The starting design was a 121-residue nanobody against a response regulator from Caulobacterales. All structures and outcomes here were computed, so experiments might tell a different story.

Target sequence: MGWALGRHVLIIEDEALISIEIEALLSDQGFESFDWATSPRQALQCAKDHRPDLITADLRILDGTGLEAVDAILAEMADIPVVFVTANSDMLNGQSQFPVVTKPIMPAQLTAACQRVCQQAGV

Starting nanobody: QVQLVESGGGLVQAGGSLRLSCAASGFTGRIPLMGWYRQAPGKQRELVAAIVYDLFTNYADFVKGRFTISRGNAKNTVYLQMNSLSVEDTAVYYCATADDDPDFTLTFDYWGQGTQVTVSS

The two are predicted to dock like this:
Amino acid sequence: MGWALGRHVLIIEDEALISIEIEALLSDQGFESFDWATSPRQALQCAKDHRPDLITADLRILDGTGLEAVDAILAEMADIPVVFVTANSDMLNGQSQFPVVTKPIMPAQLTAACQRVCQQAGV
Amino acid sequence: QVQLVESGGGLVQAGGSLRLSCAASGFTGRIPLMGWYRQAPGKQRELVAAIVYDLFTNYADFVKGRFTISRGNAKNTVYLQMNSLSVEDTAVYYCATADDDPDFTLTFDYWGQGTQVTVSS
């Protein structure tokens, strides 16, 4: 509950209904400020305009990848917690630095992943 | 002009360590996909490790736990830290890159000339 208070989220997702769903779930956890981005360029600009305390990112978006967006943001603003939210969890049979939540979004999975990365980054 | 320059290969005793480096030039921005392959005499080239930005890593089953792929602070540099080397790791090691991989298939477009790693017993 308190782990989200007063924190800003950047949602990187090109499907508006999914962005609304993520915002609603995180709003229920206490996040009060949100930006949406649909491309790596827009995501970087949003992050520069208002540094996020949490990023949720789809891996595939229309104008590039959420990986490209997250890489660009972290290169400028290190130590931002990230959770990937995507329809395809099998893209790389390997290890992700950040948690991956597959669509359709199960609220408890998203909440737990976001809480985990935010607590690991909290000081 | 795309260019991949490997370094760090050489002769090492079994149980030892080596760190391979690869600097990629001729790209604009950060390269999404970088990795290492190896080829022993008479064998096919095989993936050792891959890294997507600094966000995902993939290791072949035979090297997981002993080798670590990483990116340097320098723009397009990739490393392979190889620990607990054995004679079976003797091969030519190749740096590889792709300037996109939108389907996340680990498909590489560019290759270096390779650097020899020889592990003696």

Numbering runs sequentially along each chain, without an antibody scheme. The binder sat mainly on CDR2, with its Phe56 against a largely hydrophobic target patch and its Tyr53 against the target helix carrying Leu67 and Asp71. Binder Leu55 and Thr57 made backbone hydrogen bonds to target Gln97 and Gln95, while CDR1 and CDR3 added contacts around this core. Each trial was built on the best design so far, called the reference.

## Trial 1

The binder mutations were Arg30Phe, Leu55Tyr, Phe56Leu and Asp103Asn. Arg30 and Asp103 had formed salt bridges with target Asp71 and Arg60, Leu55 had touched target Leu67, Val70 and Phe98, and Phe56 had lain against target Leu67, Phe84, Leu92, Ser96 and Val100.

The model suggested that this set severely hindered recognition of the target. No reliable pose emerged. Losing both salt bridges while reshaping the hydrophobic core was probably too much at once.

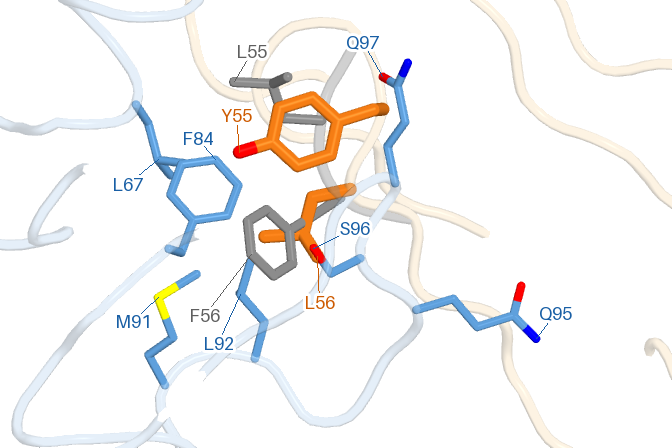
Phe56Leu and Leu55Tyr overlaid on the reference pose, with old side chains gray, new ones orange and target residues, including Leu67, Phe84 and Gln97, blue. Here and below, any dashes link polar atoms that lie close in one sampled model; some don't hold up in repeat predictions, and the text doesn't count them.

## Trial 2

Next came Tyr53Asp, Asp54Asn, Phe56Leu and Asn58His. Besides Phe56 on its patch, Tyr53 had covered target Leu67, Glu68 and Asp71, Asp54 had grazed target Gln97, and Asn58 had hydrogen-bonded to the backbone of target Asn93.

Afterwards, the binder was predicted to hold on far more loosely than the reference, and it could not be placed with confidence. An aspartate facing two target carboxylates was a plausible cause, though it was not tested alone.

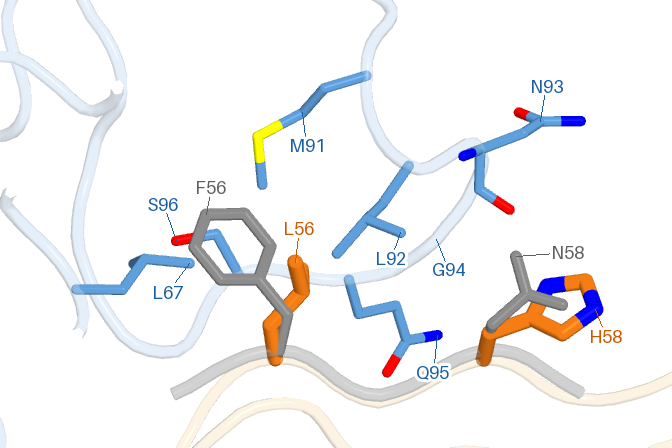
Phe56Leu and Asn58His overlaid on the reference pose, near target Leu92, Asn93 and Gly94.

## Trial 3

Tyr53Phe removed a hydroxyl from the ring on the target helix, and Phe56Arg replaced the ring beside target Phe84 and Leu92.

Once these were introduced, the nanobody became a much weaker binder in the model, with no dependable pose. The likelier reason was Arg56, since burying a charge among nonpolar side chains is costly.

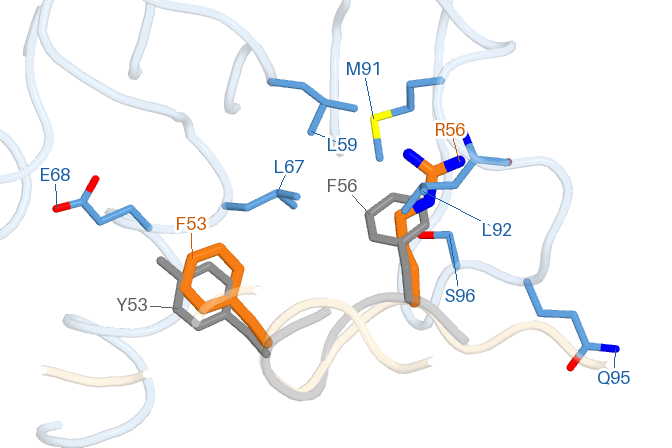
Phe56Arg and Tyr53Phe overlaid on the reference pose, near target Leu67, Glu68 and Leu92.

## Trial 4

This trial combined Arg30His, Asp54Asn, Phe56Trp and Phe104Leu. The first three sites had faced target Asp71, Gln97 and the hydrophobic patch, respectively, and Phe104 had touched target Leu59, Thr65, Leu67 and Met91.

The model expected binding to rise, and all four mutations entered the reference. Trp56 reached target Leu59 and Gln95 and hydrogen-bonded to the backbone of target Leu92. His30 hydrogen-bonded to target Asp71, Asn54 stayed marginal, and Leu104 met target Leu59, Thr65 and Leu92. The indole's larger surface and NH donor may have explained the gain, but the credit belonged to the set.

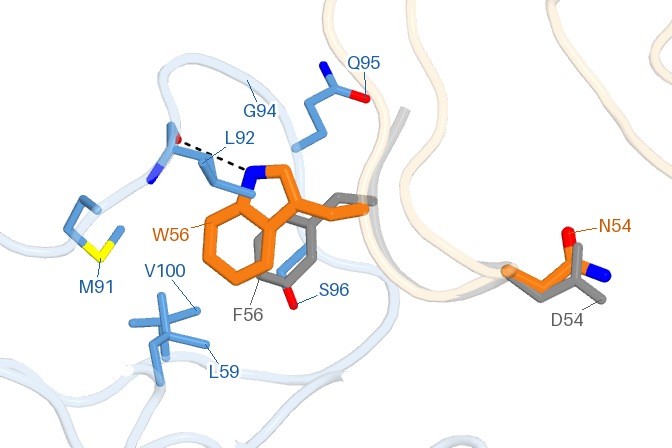
Phe56Trp and Asp54Asn, with target Leu59, Leu92, Gln95 and Val100.

## Trial 5

Asp101Ile changed a single CDR3 residue that had only brushed target Thr65.

Predicted binding was better than that of the reference, so Ile101 was kept. It made only glancing contact with target Leu67. Elsewhere, binder Leu104 gained target Asp90, while binder Val52 left target Leu67 and binder Asn58 lost its hydrogen bond. These contacts explained little, though removing a charge near a hydrophobic surface may have helped.

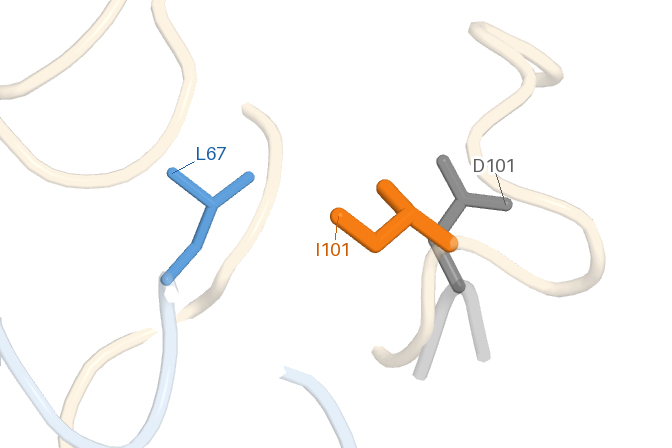
Asp101Ile beside target Leu67.

## Trial 6

Thr57Ser was paired with Leu104His. Thr57 had bonded through its backbone to target Gln95, and Leu104 had rested on target Leu59, Arg60, Thr65 and Asp90.

The model suggested that the pair greatly impaired recognition. Ser57 kept the backbone bond, but His104 gave up the leucine's contacts and merely skimmed target Ser89. That pointed to the more polar histidine as a poor fit.

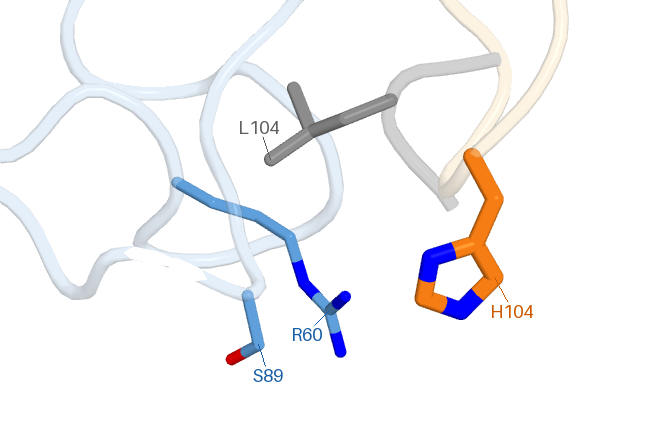
Leu104His with target Arg60 and Ser89, the earlier binder overlaid on the new pose.

## Trial 7

The mutations were His30Tyr and Asn58Tyr. His30 had hydrogen-bonded to target Asp71, and Asn58 had lain against target Asn93 and Gly94.

After these changes, the binder was expected to grip more loosely than the reference. Both tyrosines kept the same neighbours, but the hydrogen bond disappeared, as did binder Trp56's contact with target Phe84 and binder Asp103's salt bridge. The extra bulk may have shifted the binder.

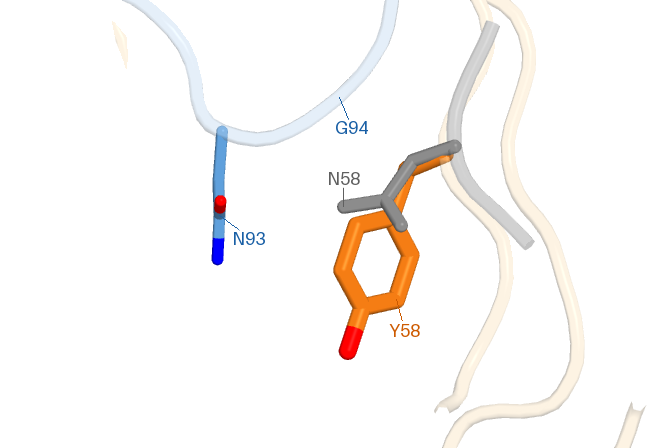
Asn58Tyr beside target Asn93 and Gly94.

## Trial 8

His30Phe came with Trp56Glu. His30 had bonded to target Asp71, while Trp56 had spanned the hydrophobic patch and bonded to the target backbone at Leu92 and Asn93.

With both in place, the nanobody became a far weaker predicted binder, and its position was uncertain. Glutamate probably sacrificed the ring's packing while bringing a charge into nonpolar surroundings.

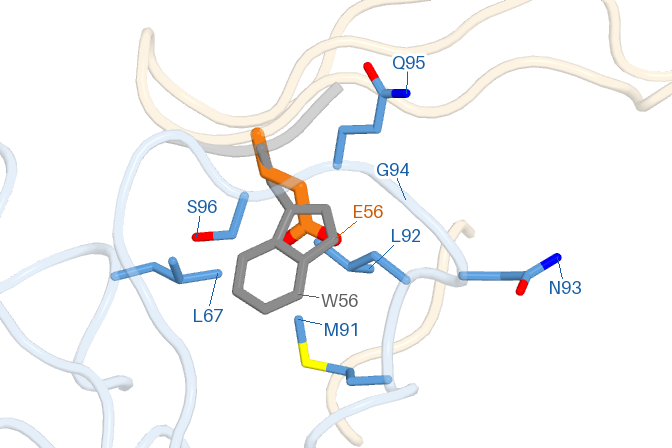
Trp56Glu with target Leu67, Met91, Leu92 and Asn93.

## Trial 9

Tyr53Arg and Trp56Glu replaced the rings on the target helix and the hydrophobic patch.

The model expected binding to fall sharply and found no convincing pose. Arginine could in principle pair with target Glu68 or Asp71, but any such benefit apparently did not offset trading both aromatics for charges.

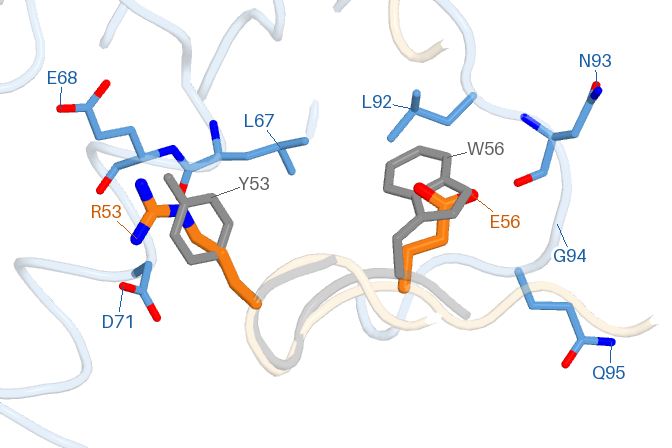
Trp56Glu and Tyr53Arg overlaid on the reference pose, near target Glu68, Asp71 and Leu92.

## Trial 10

This set was Tyr53Phe, Trp56Phe, Leu104Phe and Thr105Asp. The first three sites had covered the target's helix, hydrophobic patch and Leu59 region, while Thr105 had no stable partner.

Computed binding was worse than that of the reference. Phe53 kept the tyrosine's contacts, Phe104 packed broadly, and Asp105 stayed clear of the target. Phe56 still occupied the patch but lacked the tryptophan's hydrogen bonds, a plausible source of the loss.

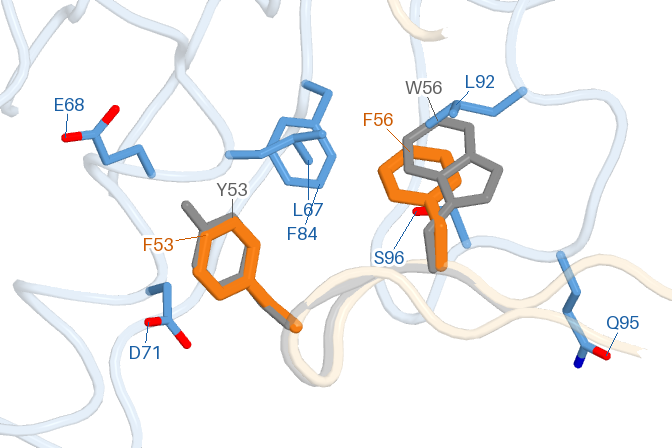
Trp56Phe and Tyr53Phe, with target Leu67, Asp71, Phe84 and Leu92.

## Trial 11

His30Phe and Trp56Val altered the partner of target Asp71 and the main occupant of the hydrophobic patch.

The model suggested that they hindered recognition. Phe30 hardly reached target Asp71, and Val56 touched only target Leu92, Gly94 and Ser96. A small hydrophobe seemed enough to preserve a pose, but too short to reach target Phe84 and Val100.

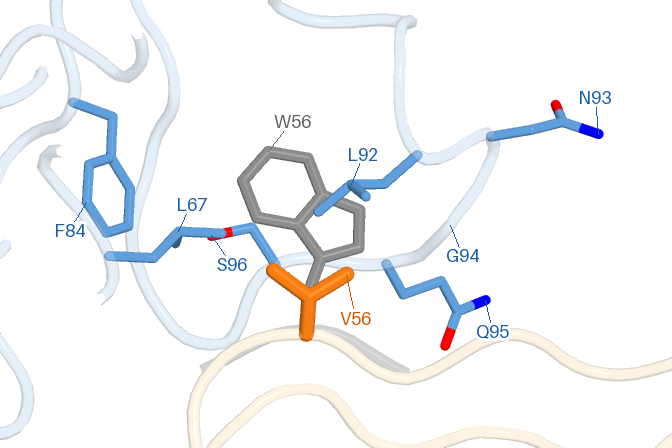
Trp56Val with target Phe84, Leu92, Gly94 and Ser96.

## Trial 12

Here the mutations were His30Asn, Tyr53Lys, Leu55Thr and Leu106Ile. The first three residues had all met target Asp71, with Leu55 also against target Leu67, Val70 and Phe98. Leu106 had made no lasting contact.

The binder was predicted to hold the target much more loosely than the reference did. No trustworthy pose remained to inspect, but stripping hydrophobic cover from the target helix was a reasonable explanation.

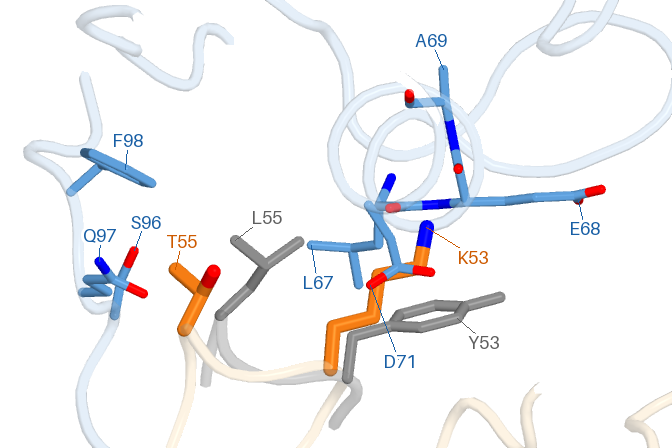
Leu55Thr and Tyr53Lys overlaid on the reference pose, near target Leu67, Asp71 and Phe98.

## Trial 13

His30Lys, Leu55Asp, Trp56Met and Asp103Trp went in together. His30 and Asp103 had made polar links to target Asp71 and Arg60, while Leu55 and Trp56 had supplied the central packing.

Once mutated, the nanobody became a much weaker binder by prediction, without a clear docking position. Asp55 was one suspect, since it would put a charge beside target Val70 and Phe98 and near the like-charged Asp71.

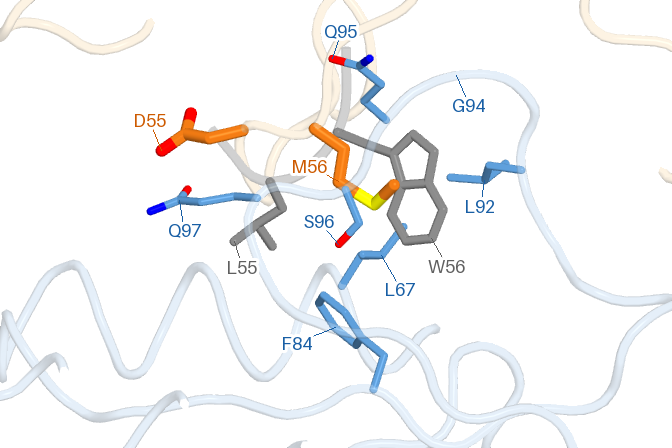
Trp56Met and Leu55Asp overlaid on the reference pose, near target Leu67, Phe84 and Gln97.

## Trial 14

Pro32Ala in CDR1 and Asp99Glu in CDR3 changed residues that had no persistent contact with the target.

The model expected binding to rise, and both were carried forward. Neither new residue engaged the target. Binder Asn58 regained its bond to target Asn93 and binder Ile101 met target Leu92, while binder Asp103 lost its salt bridge. An indirect effect on loop shape was possible, but the contacts did not settle it.

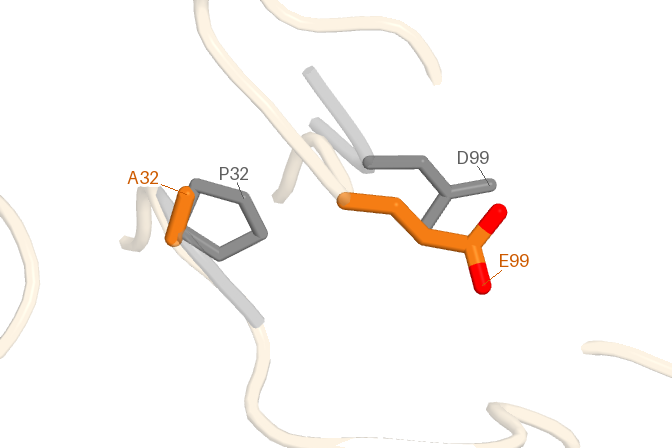
Pro32Ala and Asp99Glu, with no target residue near enough to draw.

## Trial 15

Leu104His was combined with Thr105Ala. Leu104 had sat against target Leu59, Arg60, Thr65 and Asp90, and Thr105 had just brushed target Leu92.

Modelled binding was far worse than that of the reference. His104 only grazed target Asp90 and Ala105 had no steady partner, although binder Asp103 recovered its salt bridge. As in trial 6, lost packing at position 104 was the likely cause.

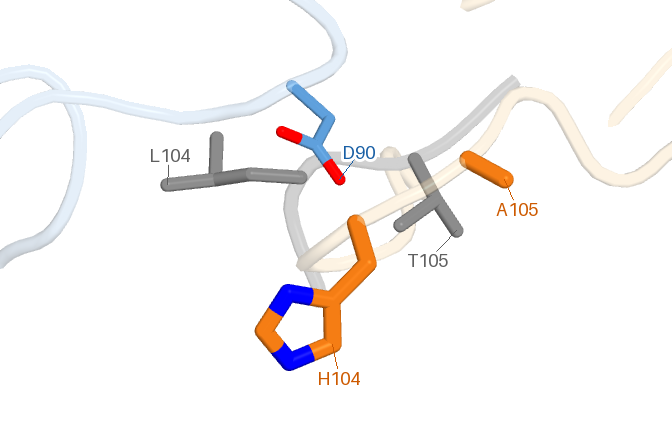
Leu104His and Thr105Ala with target Asp90, the earlier binder overlaid on the new pose.

## The resulting design

The best design came from trial 14 and was predicted to bind far better than the start, with a confidently modelled interface. It carried Arg30His, Pro32Ala, Asp54Asn, Phe56Trp, Asp99Glu, Asp101Ile and Phe104Leu.

Final nanobody: QVQLVESGGGLVQAGGSLRLSCAASGFTGHIALMGWYRQAPGKQRELVAAIVYNLWTNYADFVKGRFTISRGNAKNTVYLQMNSLSVEDTAVYYCATAEDIPDLTLTFDYWGQGTQVTVSS

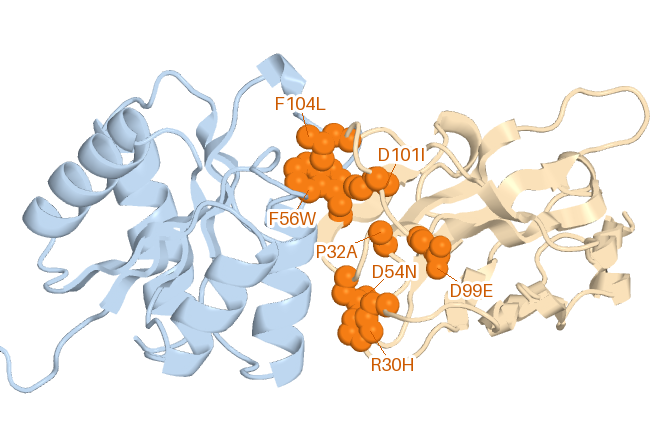
The whole final complex, with the target pale blue, the binder pale orange and side chains that differ from the start as orange spheres.

The predictions favored a binder centred on CDR2, with tryptophan at 56 to fill the hydrophobic patch and bond to the target backbone. Around it they favored an aromatic at 53 and leucine at 55 against the target helix, backbone pairing through 55 and 57, and a compact asparagine at 58. On the flanks, histidine at 30 suited target Asp71, and leucine at 104 suited the surface around target Leu59 and Thr65. Isoleucine over aspartate at 101 was the only preference tested alone, so the others remained inferences.

The predictions argued against charges at binder positions 53, 55 and 56, a smaller side chain at 56, histidine at 104 and, more tentatively, phenylalanine or tyrosine at 30. Neither starting salt bridge survived, which suggested that this target mainly rewarded close hydrophobic packing and hydrogen bonds to its backbone.